How does a nanobody get a grip on a surface where greasy side chains sit right beside carboxylates? That was the problem posed by this site on a RelE/ParE family toxin, from a type II toxin-antitoxin system of Gammaproteobacteria. Its helices and an adjoining strand presented leucines, valines and a tryptophan among acidic residues and glutamines, and covering such a patch risks stripping water from polar groups without giving them new partners. Every effect described here came from a computer model's assessment of a predicted interface, so neither structures nor outcomes were measured.

The target sequence was: MVILWDEEALSEADAAAVFYQQKQPGLGQRFLDNLEDAVSRIAHHPYIYRKIEANIRKCKLPHFPYGVIYRMQADTIQIIAVMHLRQEPGYWKHRI

The starting nanobody (VHH) was: QLQLQESGPGLVKPSETLSLTCTVSGGSIRLFLFAWGWIRQPPGKGLEWIGDIYYSDTTDYNPSLENRVTISVDTSKNQFSLKLSSVTAADTAVYYCARSPLFKSLRTYSPVRGQGTLVTVSS

The two are predicted to dock like this:
């Protein structure tokens, strides 16, 4: 199983980690640990999370107000967005 | 794609500070996704890890060098740097900058290394 990140999704993950690190020492790392755990769950069970559009799914992080927006293409998982849950639904659609 | 290029003086006098800059092109420095660091190869010897910076301000240094090493980042210039103080002839080496992924989900982004720059410590 191959995981490919959209560049804007990488930027969002980094920006979120910076934001949380500024709130509290170590919190940026905790955000990234939660994110890695979510991506790992997606890689093991790519179809268990709820569809939000045709072939687009969202995996919510348990301890942060963020979700991973992704899709499956053959044996590849594309990470489309690391989305704050208050963002406009579908703001990531230009990435597909 | 992402490329790393070392720059700085090729000749440094003993007791002075060796200072190198790594310029990143084809991508941005992501301090929470990747470690950004330095390695060196003295003549006729193997590679020696110098240190890394990640998570904005976390540094890990080789214990044998840690009292003399500073690694820093300027994200506005998309550059990171090495300063090694109080150099001696033993610090003569080819110096490489490098990027390594911090997480398993980033392993498709294999380590990237510059071409290297020779720094000679000599009077």
């Amino acid at each position: 199983m191959v995981i490919l990140w959209d560049e804007e999704a990488l930027s969002e993950a980094d920006a979120a980690a910076v934001f949380y690190q500024q709130k509290q020492p170590g919190l940026g790392q905790r955000f990234l640990d939660n994110l890695e755990d979510a991506v790992s769950r997606i890689a093991h069970h790519p179809y268990i999370y709820r569809k939000i559009e045709a072939n687009i799914r969202k995996c919510k992080l348990p301890h942060f107000p963020y979700g991973v927006i992704y899709r499956m293409q053959a044996d590849t998982i594309q990470i489309i967005a690391v989305m704050h849950l208050r963002q406009e639904p579908g703001y990531w659609k230009h990435r597909i | 794609q992402l490329q790393l290029q070392e720059s700085g003086p090729g000749l440094v006098k003993p007791s002075e500070t060796l200072s190198l800059t790594c310029t990143v092109s084809g991508g941005s420095i992501r301090l929470f996704l990747f470690a950004w660091g330095w390695i060196r190869q003295p003549p006729g010897k193997g590679l020696e890890w110098i240190g890394d910076i990640y998570y904005s301000d976390t540094t890990d240094y080789n214990p044998s060098l840690e009292n003399r090493v500073t690694i820093s980042v300027d994200t506005s210039k998309n550059q990171f740097s090495l300063k090694l103080s109080s150099v001696t002839a033993a610090d003569t080496a080819v110096y490489y900058c490098a990027r390594s992924p911090l997480f398993k989900s980033l392993r498709t982004y294999s380590p990237v290394r510059g071409q290297g720059t020779l720094v000679t410590v000599s009077s």

Numbering runs sequentially along each chain and follows no antibody scheme. At the start, the binder's CDR1 lay against the target's helices around Asp14, CDR2 touched target Gln29, and CDR3 reached from target Glu36 to the strand carrying Trp5. Each trial was built on and compared with the best design so far, called the parent.

Trial 1 made Leu106Val in CDR3, where the leucine had rested against target Trp5. The change was predicted to hurt binding. No reliable pose emerged, so there were no new contacts to inspect, though the shorter valine may have struggled to reach the indole ring. Leucine stayed.

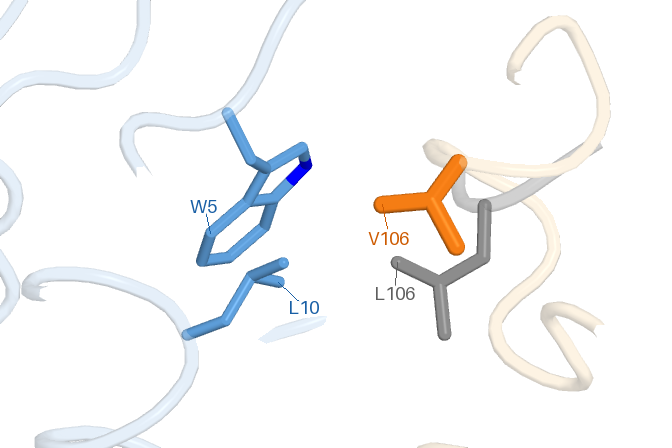
Leu106Val beside target Trp5 and Leu10, with the old side chain in gray, the new one in orange and the target's residues in blue. Each close-up shows one of several predicted models, with close polar atoms joined by dashes; a bond that most other predictions lack is treated as absent in the text.

Trial 2 combined Leu31Thr and Phe32Met in CDR1 with Lys104Arg in CDR3. The leucine had grazed target Asp14, and the lysine target Glu36. The phenylalanine had made a backbone hydrogen bond to target Asp14 while nestling among Ala17, Val18, Gln21, Gly28 and Leu32. If the binder underwent these substitutions, its complex was expected to form more readily, and this became the parent. Methionine kept the phenylalanine's contacts, arginine remained marginal, and threonine hydrogen-bonded to target Asp14. Binder Tyr55 also shifted from target Gln29 to Val18 and Gln21. A hydroxyl suits a carboxylate better than a hydrocarbon does, but no substitution could be credited individually.

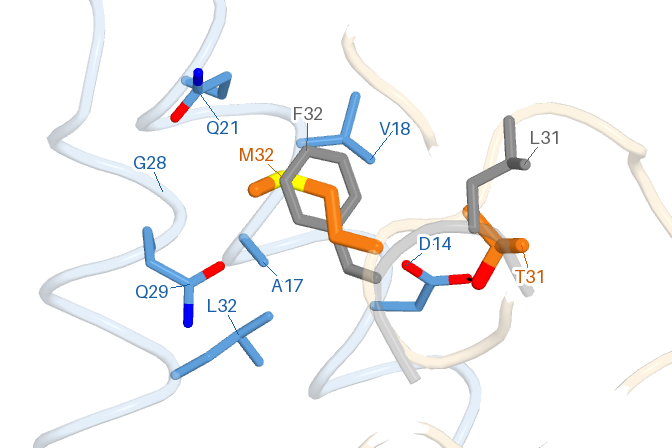
Phe32Met and Leu31Thr with target Asp14, Ala17, Val18, Gln21 and Leu32.

Trial 3 tried Met32Asn, replacing the side chain lodged between target Val18, Leu32 and their neighbors. Honestly, the mutant looked like a big step backward in the prediction, and it could not be placed on the target with confidence. A short, polar amide was probably a poor match for this largely nonpolar pocket.

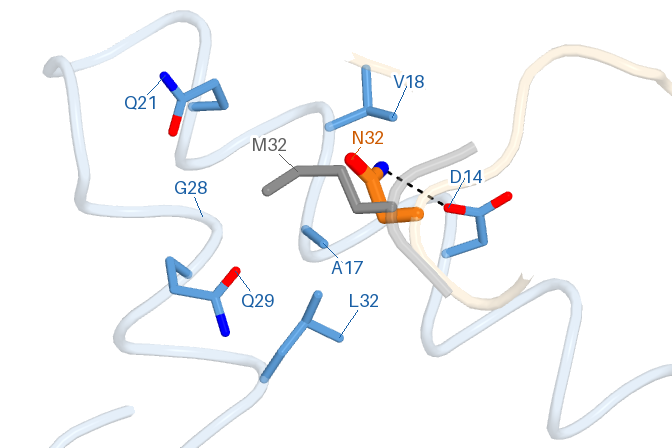
Met32Asn among target Ala17, Val18, Gln21, Gly28 and Leu32.

Trial 4 made Leu102Val at a CDR3 position with no consistent target contact. The predicted affinity exceeded that of the parent, so valine was carried forward. It made no steady contact either, which left the gain unexplained by the interface. An effect on loop shape was one possibility.

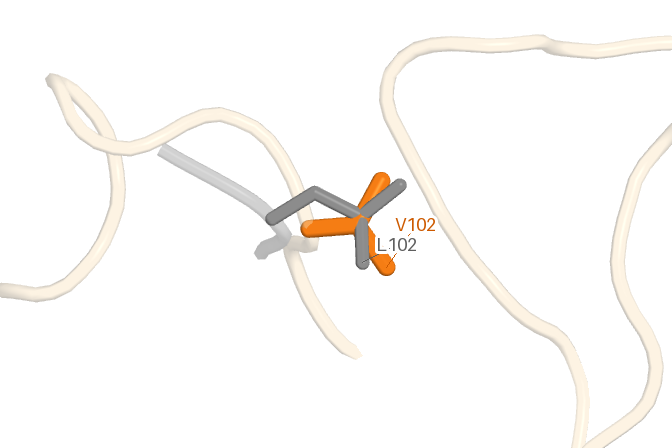
Leu102Val, with no target residue near enough to draw.

Trial 5 brought together Arg104Gln, Leu106Ile and Tyr109Val. In the parent, the arginine leaned on target Glu36, the leucine covered target Trp5 and Leu10, and the tyrosine lay against Trp5 and hydrogen-bonded to its backbone. With these substitutions, the binder was predicted to hold the target about as before, and the parent was retained. Isoleucine preserved the leucine's contacts, glutamine only brushed target Glu36, and valine touched target Leu10 instead of Trp5. Binder Ser105 gained a backbone hydrogen bond to target Trp5, which may have offset the loss of the tyrosine's.

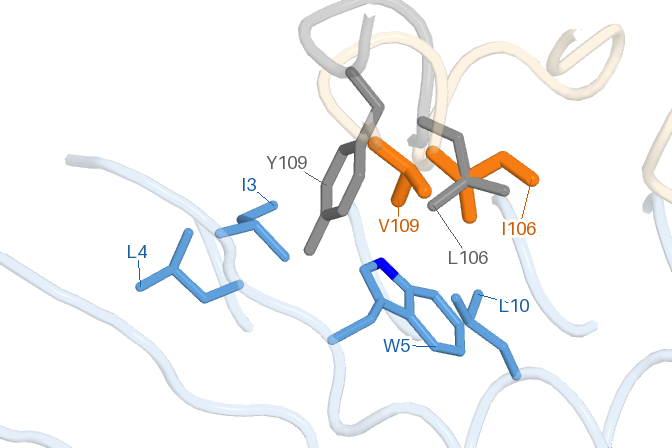
Leu106Ile and Tyr109Val near target Ile3, Leu4, Trp5 and Leu10.

Trial 6 put Met32Tyr into the helical pocket around target Ala17 and Gly28. The change was computed to hurt binding badly. Tyrosine kept most of the methionine's contacts but lost target Gly28, while binder Tyr55 left target Gln21 and binder Ser105 lost its hydrogen bonding to target Glu36. Since phenylalanine had fitted here in the starting design, the added hydroxyl, through its length or polarity, was a likelier culprit than the ring alone.

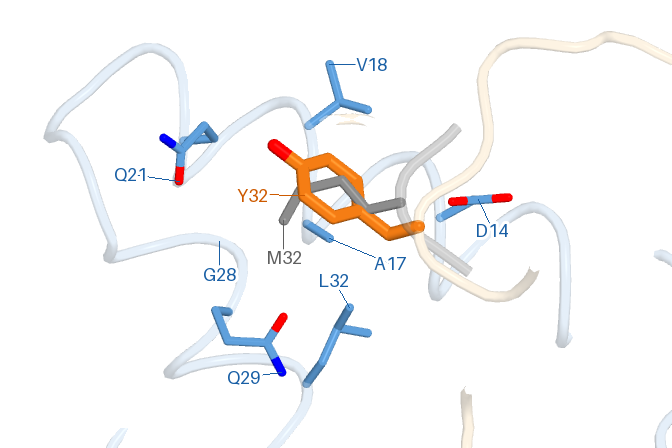
Met32Tyr with target Asp14, Ala17, Val18, Gln21, Gly28 and Leu32.

Trial 7 made Phe34Tyr in CDR1, where the phenylalanine had no lasting contact with the target. With the binder so altered, the modelled complex formed more readily, and tyrosine joined the parent. The new ring only skimmed target Leu10, and binder Ser105 lost its hydrogen bonding to target Glu36, so the contacts did not account for the improvement.

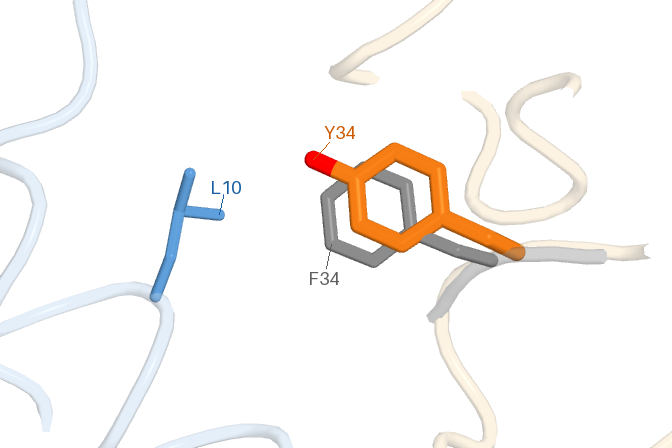
Phe34Tyr beside target Leu10.

Trial 8 combined Tyr55Ala in CDR2 with Ser105Gln and Leu106His. The tyrosine had covered target Val18 and Gln21, the serine target Trp5, and the leucine both Trp5 and Leu10. Frankly, this mutant looked like a step backward for predicted binding. Alanine fell out of contact, histidine kept only target Leu10, and glutamine spread across target Trp5, Glu36 and Val39. Binder Tyr109 also lost its bond to the target strand. Reduced nonpolar coverage plausibly outweighed the glutamine's extra reach, though the blame could not be divided.

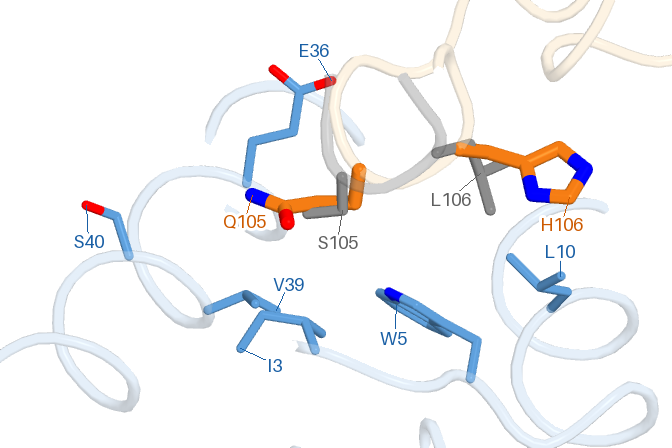
Ser105Gln and Leu106His with target Trp5, Leu10, Glu36 and Val39.

Trial 9 made Phe103Leu, Arg104Lys and Tyr109Gln in CDR3. The phenylalanine had contacted target Trp5, Leu32, Leu35 and Glu36, the arginine by now formed a salt bridge with Glu36, and the tyrosine bonded to the backbone of Trp5. The computed affinity of this combination surpassed the parent's, and all three were kept. Leucine held the same partners except target Leu35. Lysine retained a backbone hydrogen bond to target Glu36 without the salt bridge, and glutamine preserved the strand bond while settling against target Leu4 and Trp5. Binder Ser105 gained hydrogen bonds to target Trp5 and Glu36. Together, the slimmer side chains may have let the loop seat better.

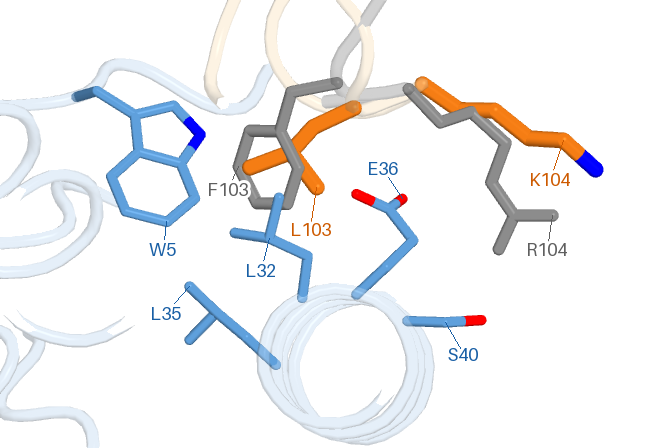
Phe103Leu and Arg104Lys with target Trp5, Leu32, Leu35 and Glu36.

Trial 10 tested Thr108Glu, at a CDR3 residue that just grazed target Ile3. With this substitution, the modelled binder bound about as avidly as before, so the parent stood. Glutamate found no steady partner, and binder Lys104 lost its backbone bond to target Glu36. The position seemed peripheral enough to tolerate a charge.

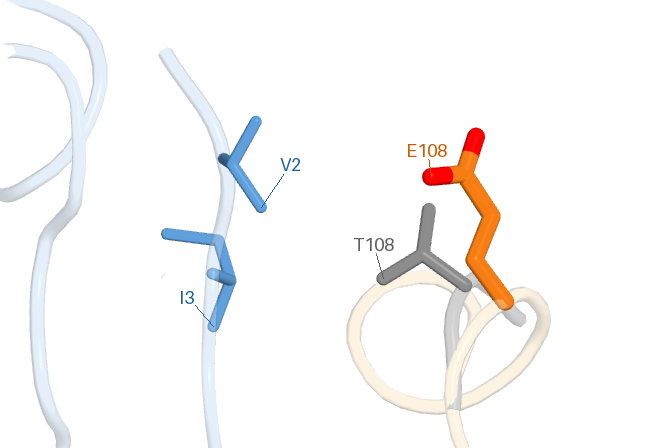
Thr108Glu near target Val2 and Ile3.

Trial 11 tried Thr108Glu again, with Arg30Asn in CDR1 and Ser110Gly in CDR3. The threonine had lightly touched target Ile3, the arginine had brushed target Asp14, and the serine had no regular contact. The combined change was predicted to help binding and became the parent. Asparagine was as marginal as arginine, and the other two had no steady partners. Binder Ser105 gained packing against target Trp5, while contacts with target Ala13 and Leu4 disappeared, offering no clear explanation. Because Thr108Glu alone had been neutral, the gain presumably required at least one of its companions.

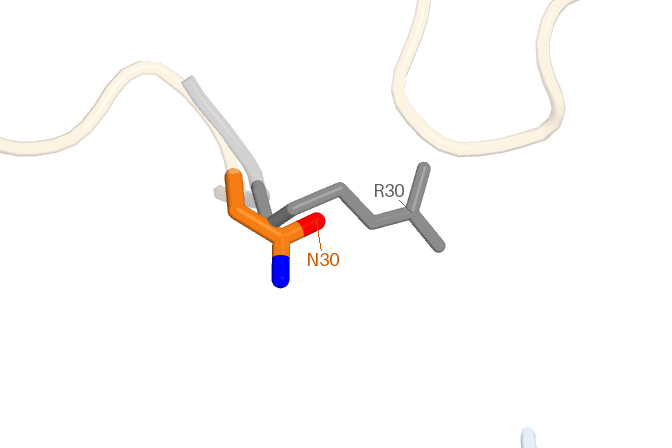
Arg30Asn, with no target residue within drawing distance.

Trial 12 combined Ile29Val, Ser56Gly and Lys104Arg. Of the old residues, only the lysine had engaged the target, through its backbone bond to Glu36. If the binder took on these substitutions, its complex was expected to form less readily. Arginine kept that bond and added packing against target Glu36, but binder Leu103 and Ser105 stopped packing against target Trp5, and binder Gln109 lost its strand bond. A looser hold around the tryptophan was a plausible cause, though it could not be pinned on arginine, which earlier parents had carried.

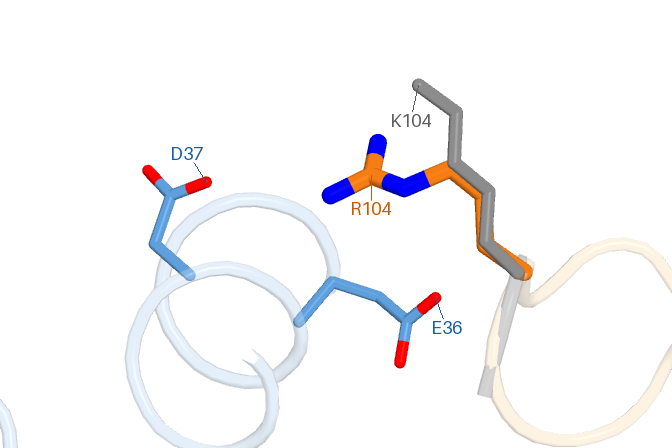
Lys104Arg beside target Glu36 and Asp37.

Trial 13 made Asn30Asp, Tyr55Trp and Ser105Gly. The asparagine had skimmed target Asp14 and the tyrosine had rested on target Val18, while the serine hydrogen-bonded to target Trp5 and Glu36 and touched Val39. Honestly, the prediction made this mutant look like a major setback. Tryptophan covered target Val18 and Gln21, but aspartate had no stable contact and glycine scarcely reached target Ile3 and Trp5. CDR3 appeared to rearrange: binder Lys104 moved to the strand, binder Arg107 paired with target Glu36, and binder Gln109 let go of target Trp5. Losing the serine hydroxyl may have unseated the loop, although the other substitutions could have contributed.

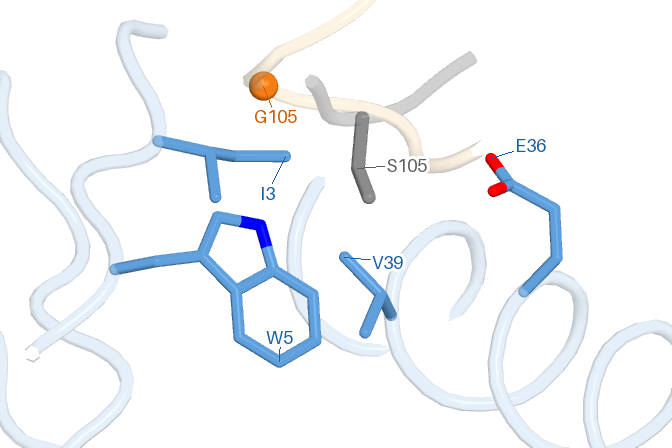
Ser105Gly with target Ile3, Trp5, Glu36 and Val39.

Trial 14 made Leu106Phe, where the leucine had spanned target Trp5 and Leu10. The predicted affinity trailed the parent's by a wide margin. Phenylalanine touched the same residues, but binder Gln109 lost both its packing and its hydrogen bond at target Trp5. The larger ring probably crowded this corner, and together with the valine result it suggested a narrow size preference.

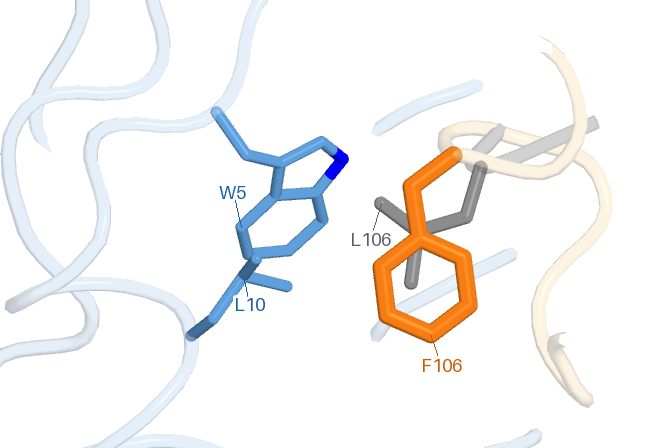
Leu106Phe against target Trp5 and Leu10.

Trial 15 combined Val102Ala, Leu103Val and Ser105Ile. The valine had brushed target Gln29 and Leu32, the leucine had lain against target Trp5, Leu32 and Glu36, and the serine had linked Trp5 and Glu36 by hydrogen bonds. With these substitutions, the binder was expected to bind less avidly. Alanine lost touch, the new valine reached only target Leu32, and isoleucine met the serine's bonding partners without hydrogen bonds. Binder Leu106 and Gln109 also came away from target Trp5. New polar contacts, including a salt bridge from binder Arg107 to target Glu36, apparently did not compensate.

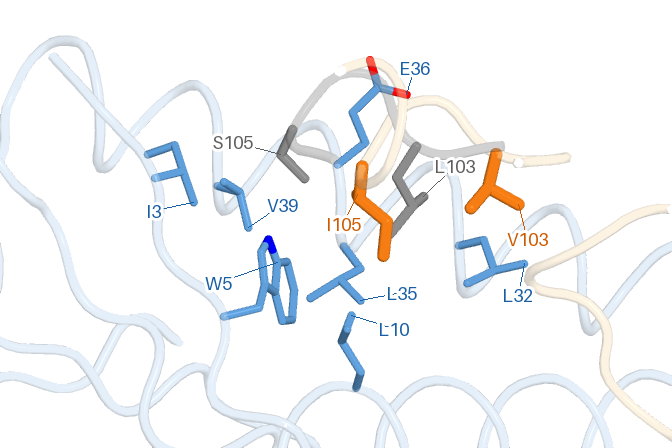
Ser105Ile and Leu103Val with target Trp5, Leu32, Glu36 and Val39.

Trial 16 tested Tyr55Gly, removing the CDR2 ring that lay on target Val18. The change was predicted to hurt binding severely. Glycine made no steady contact, and although binder Tyr54 picked up a hydrogen bond to target Gln29, binder Leu103 and Gln109 lost target Trp5. The ring may have braced the whole binding orientation, or glycine may have made CDR2 too flexible.

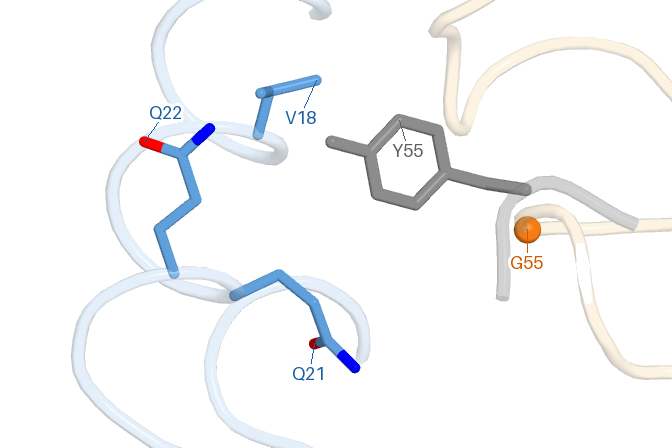
Tyr55Gly near target Val18, Gln21 and Gln22.

Trial 17 made Thr31Arg, Tyr55Met and Ser105Lys. These replaced the threonine bonded to target Asp14, the ring on target Val18, and the serine bonded to target Trp5 and Glu36. If the binder underwent all three, its complex was predicted to form far less readily. Arginine made a salt bridge with target Asp14, but methionine found no steady contact, and the new lysine lay against target Ile3, Val39 and Ser40 without pairing with Glu36. Binder Gln109 again lost the strand. The added salt bridge seemingly could not repay what the ring and the serine had provided.

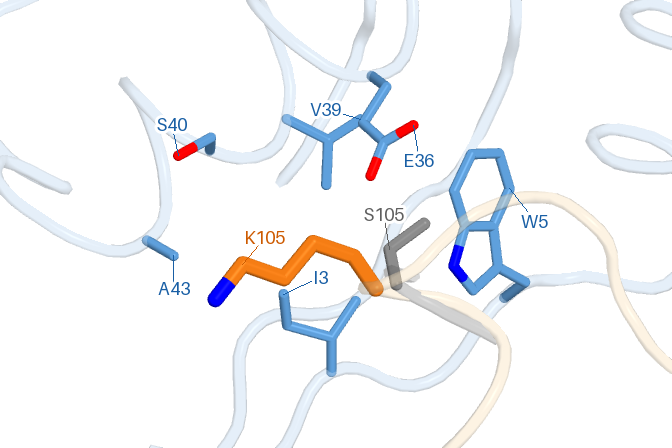
Ser105Lys with target Ile3, Trp5, Glu36, Val39 and Ser40.

Trial 18 made Gln109Ser, where the glutamine had rested on target Trp5 and bonded to its backbone. In plain terms, the mutant looked like a step backward in modelled binding. Serine had no consistent contact, most likely because it was too short to reach the strand.

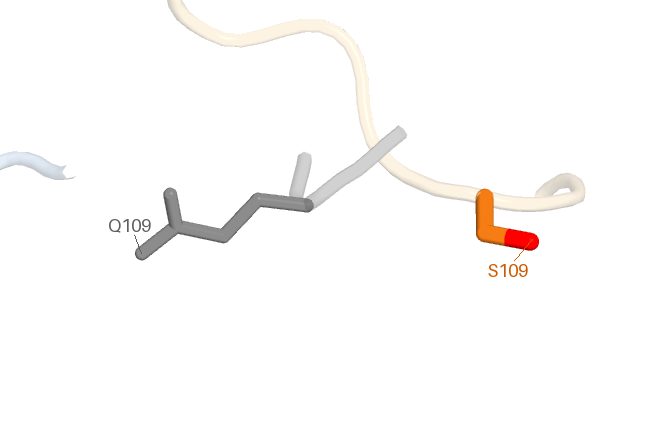
Gln109Ser, with the old binder laid onto the new pose and no target residue close enough to draw.

The best design overall was the one from trial 11, predicted to bind far better than the start and with a confidently modelled interface. It carried Arg30Asn, Leu31Thr, Phe32Met, Phe34Tyr, Leu102Val, Phe103Leu, Thr108Glu, Tyr109Gln and Ser110Gly, with binder position 104 back at lysine.

Its sequence was: QLQLQESGPGLVKPSETLSLTCTVSGGSINTMLYAWGWIRQPPGKGLEWIGDIYYSDTTDYNPSLENRVTISVDTSKNQFSLKLSSVTAADTAVYYCARSPVLKSLREQGPVRGQGTLVTVSS

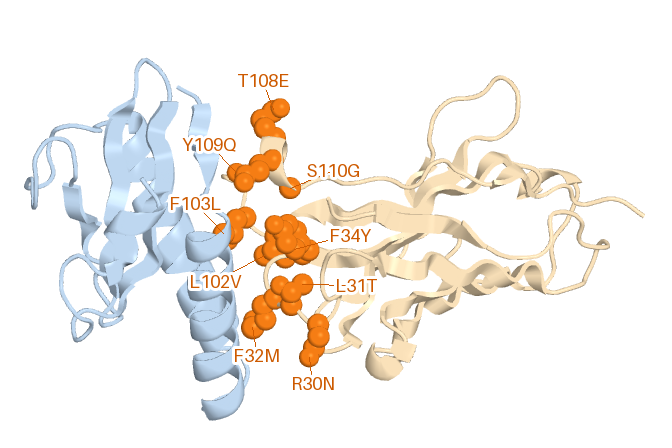
The whole final complex, with the target in pale blue, the binder in pale orange and the side chains that differ from the start as orange spheres.

On the helical side of this target, the predictions favored a nonpolar side chain at binder position 32, with methionine much preferred to asparagine or tyrosine in the pocket lined by target Ala17, Val18, Gly28 and Leu32. Beside it, binder Thr31 hydrogen-bonded to target Asp14, binder Leu33 covered target Leu10, and binder Tyr55 laid its ring on target Val18. Every variant that replaced that tyrosine fared worse, though only glycine was tested alone. Binder Tyr34 and Val102 were each favored despite making little direct contact.

Around target Trp5 and Glu36, the predictions favored medium aliphatic side chains at binder positions 103 and 106, a backbone hydrogen bond from 104, a small hydroxyl-bearing serine at 105, and a residue at 109 long enough to bond to the strand, such as glutamine. The evidence for 103 and 105 came only from combined substitutions. The things to avoid were valine or phenylalanine at 106, serine at 109, and giving up close packing and hydrogen bonds for a new salt bridge. The most frequent warning sign in designs predicted to bind less well was a lost hydrogen bond to the backbone of target Trp5.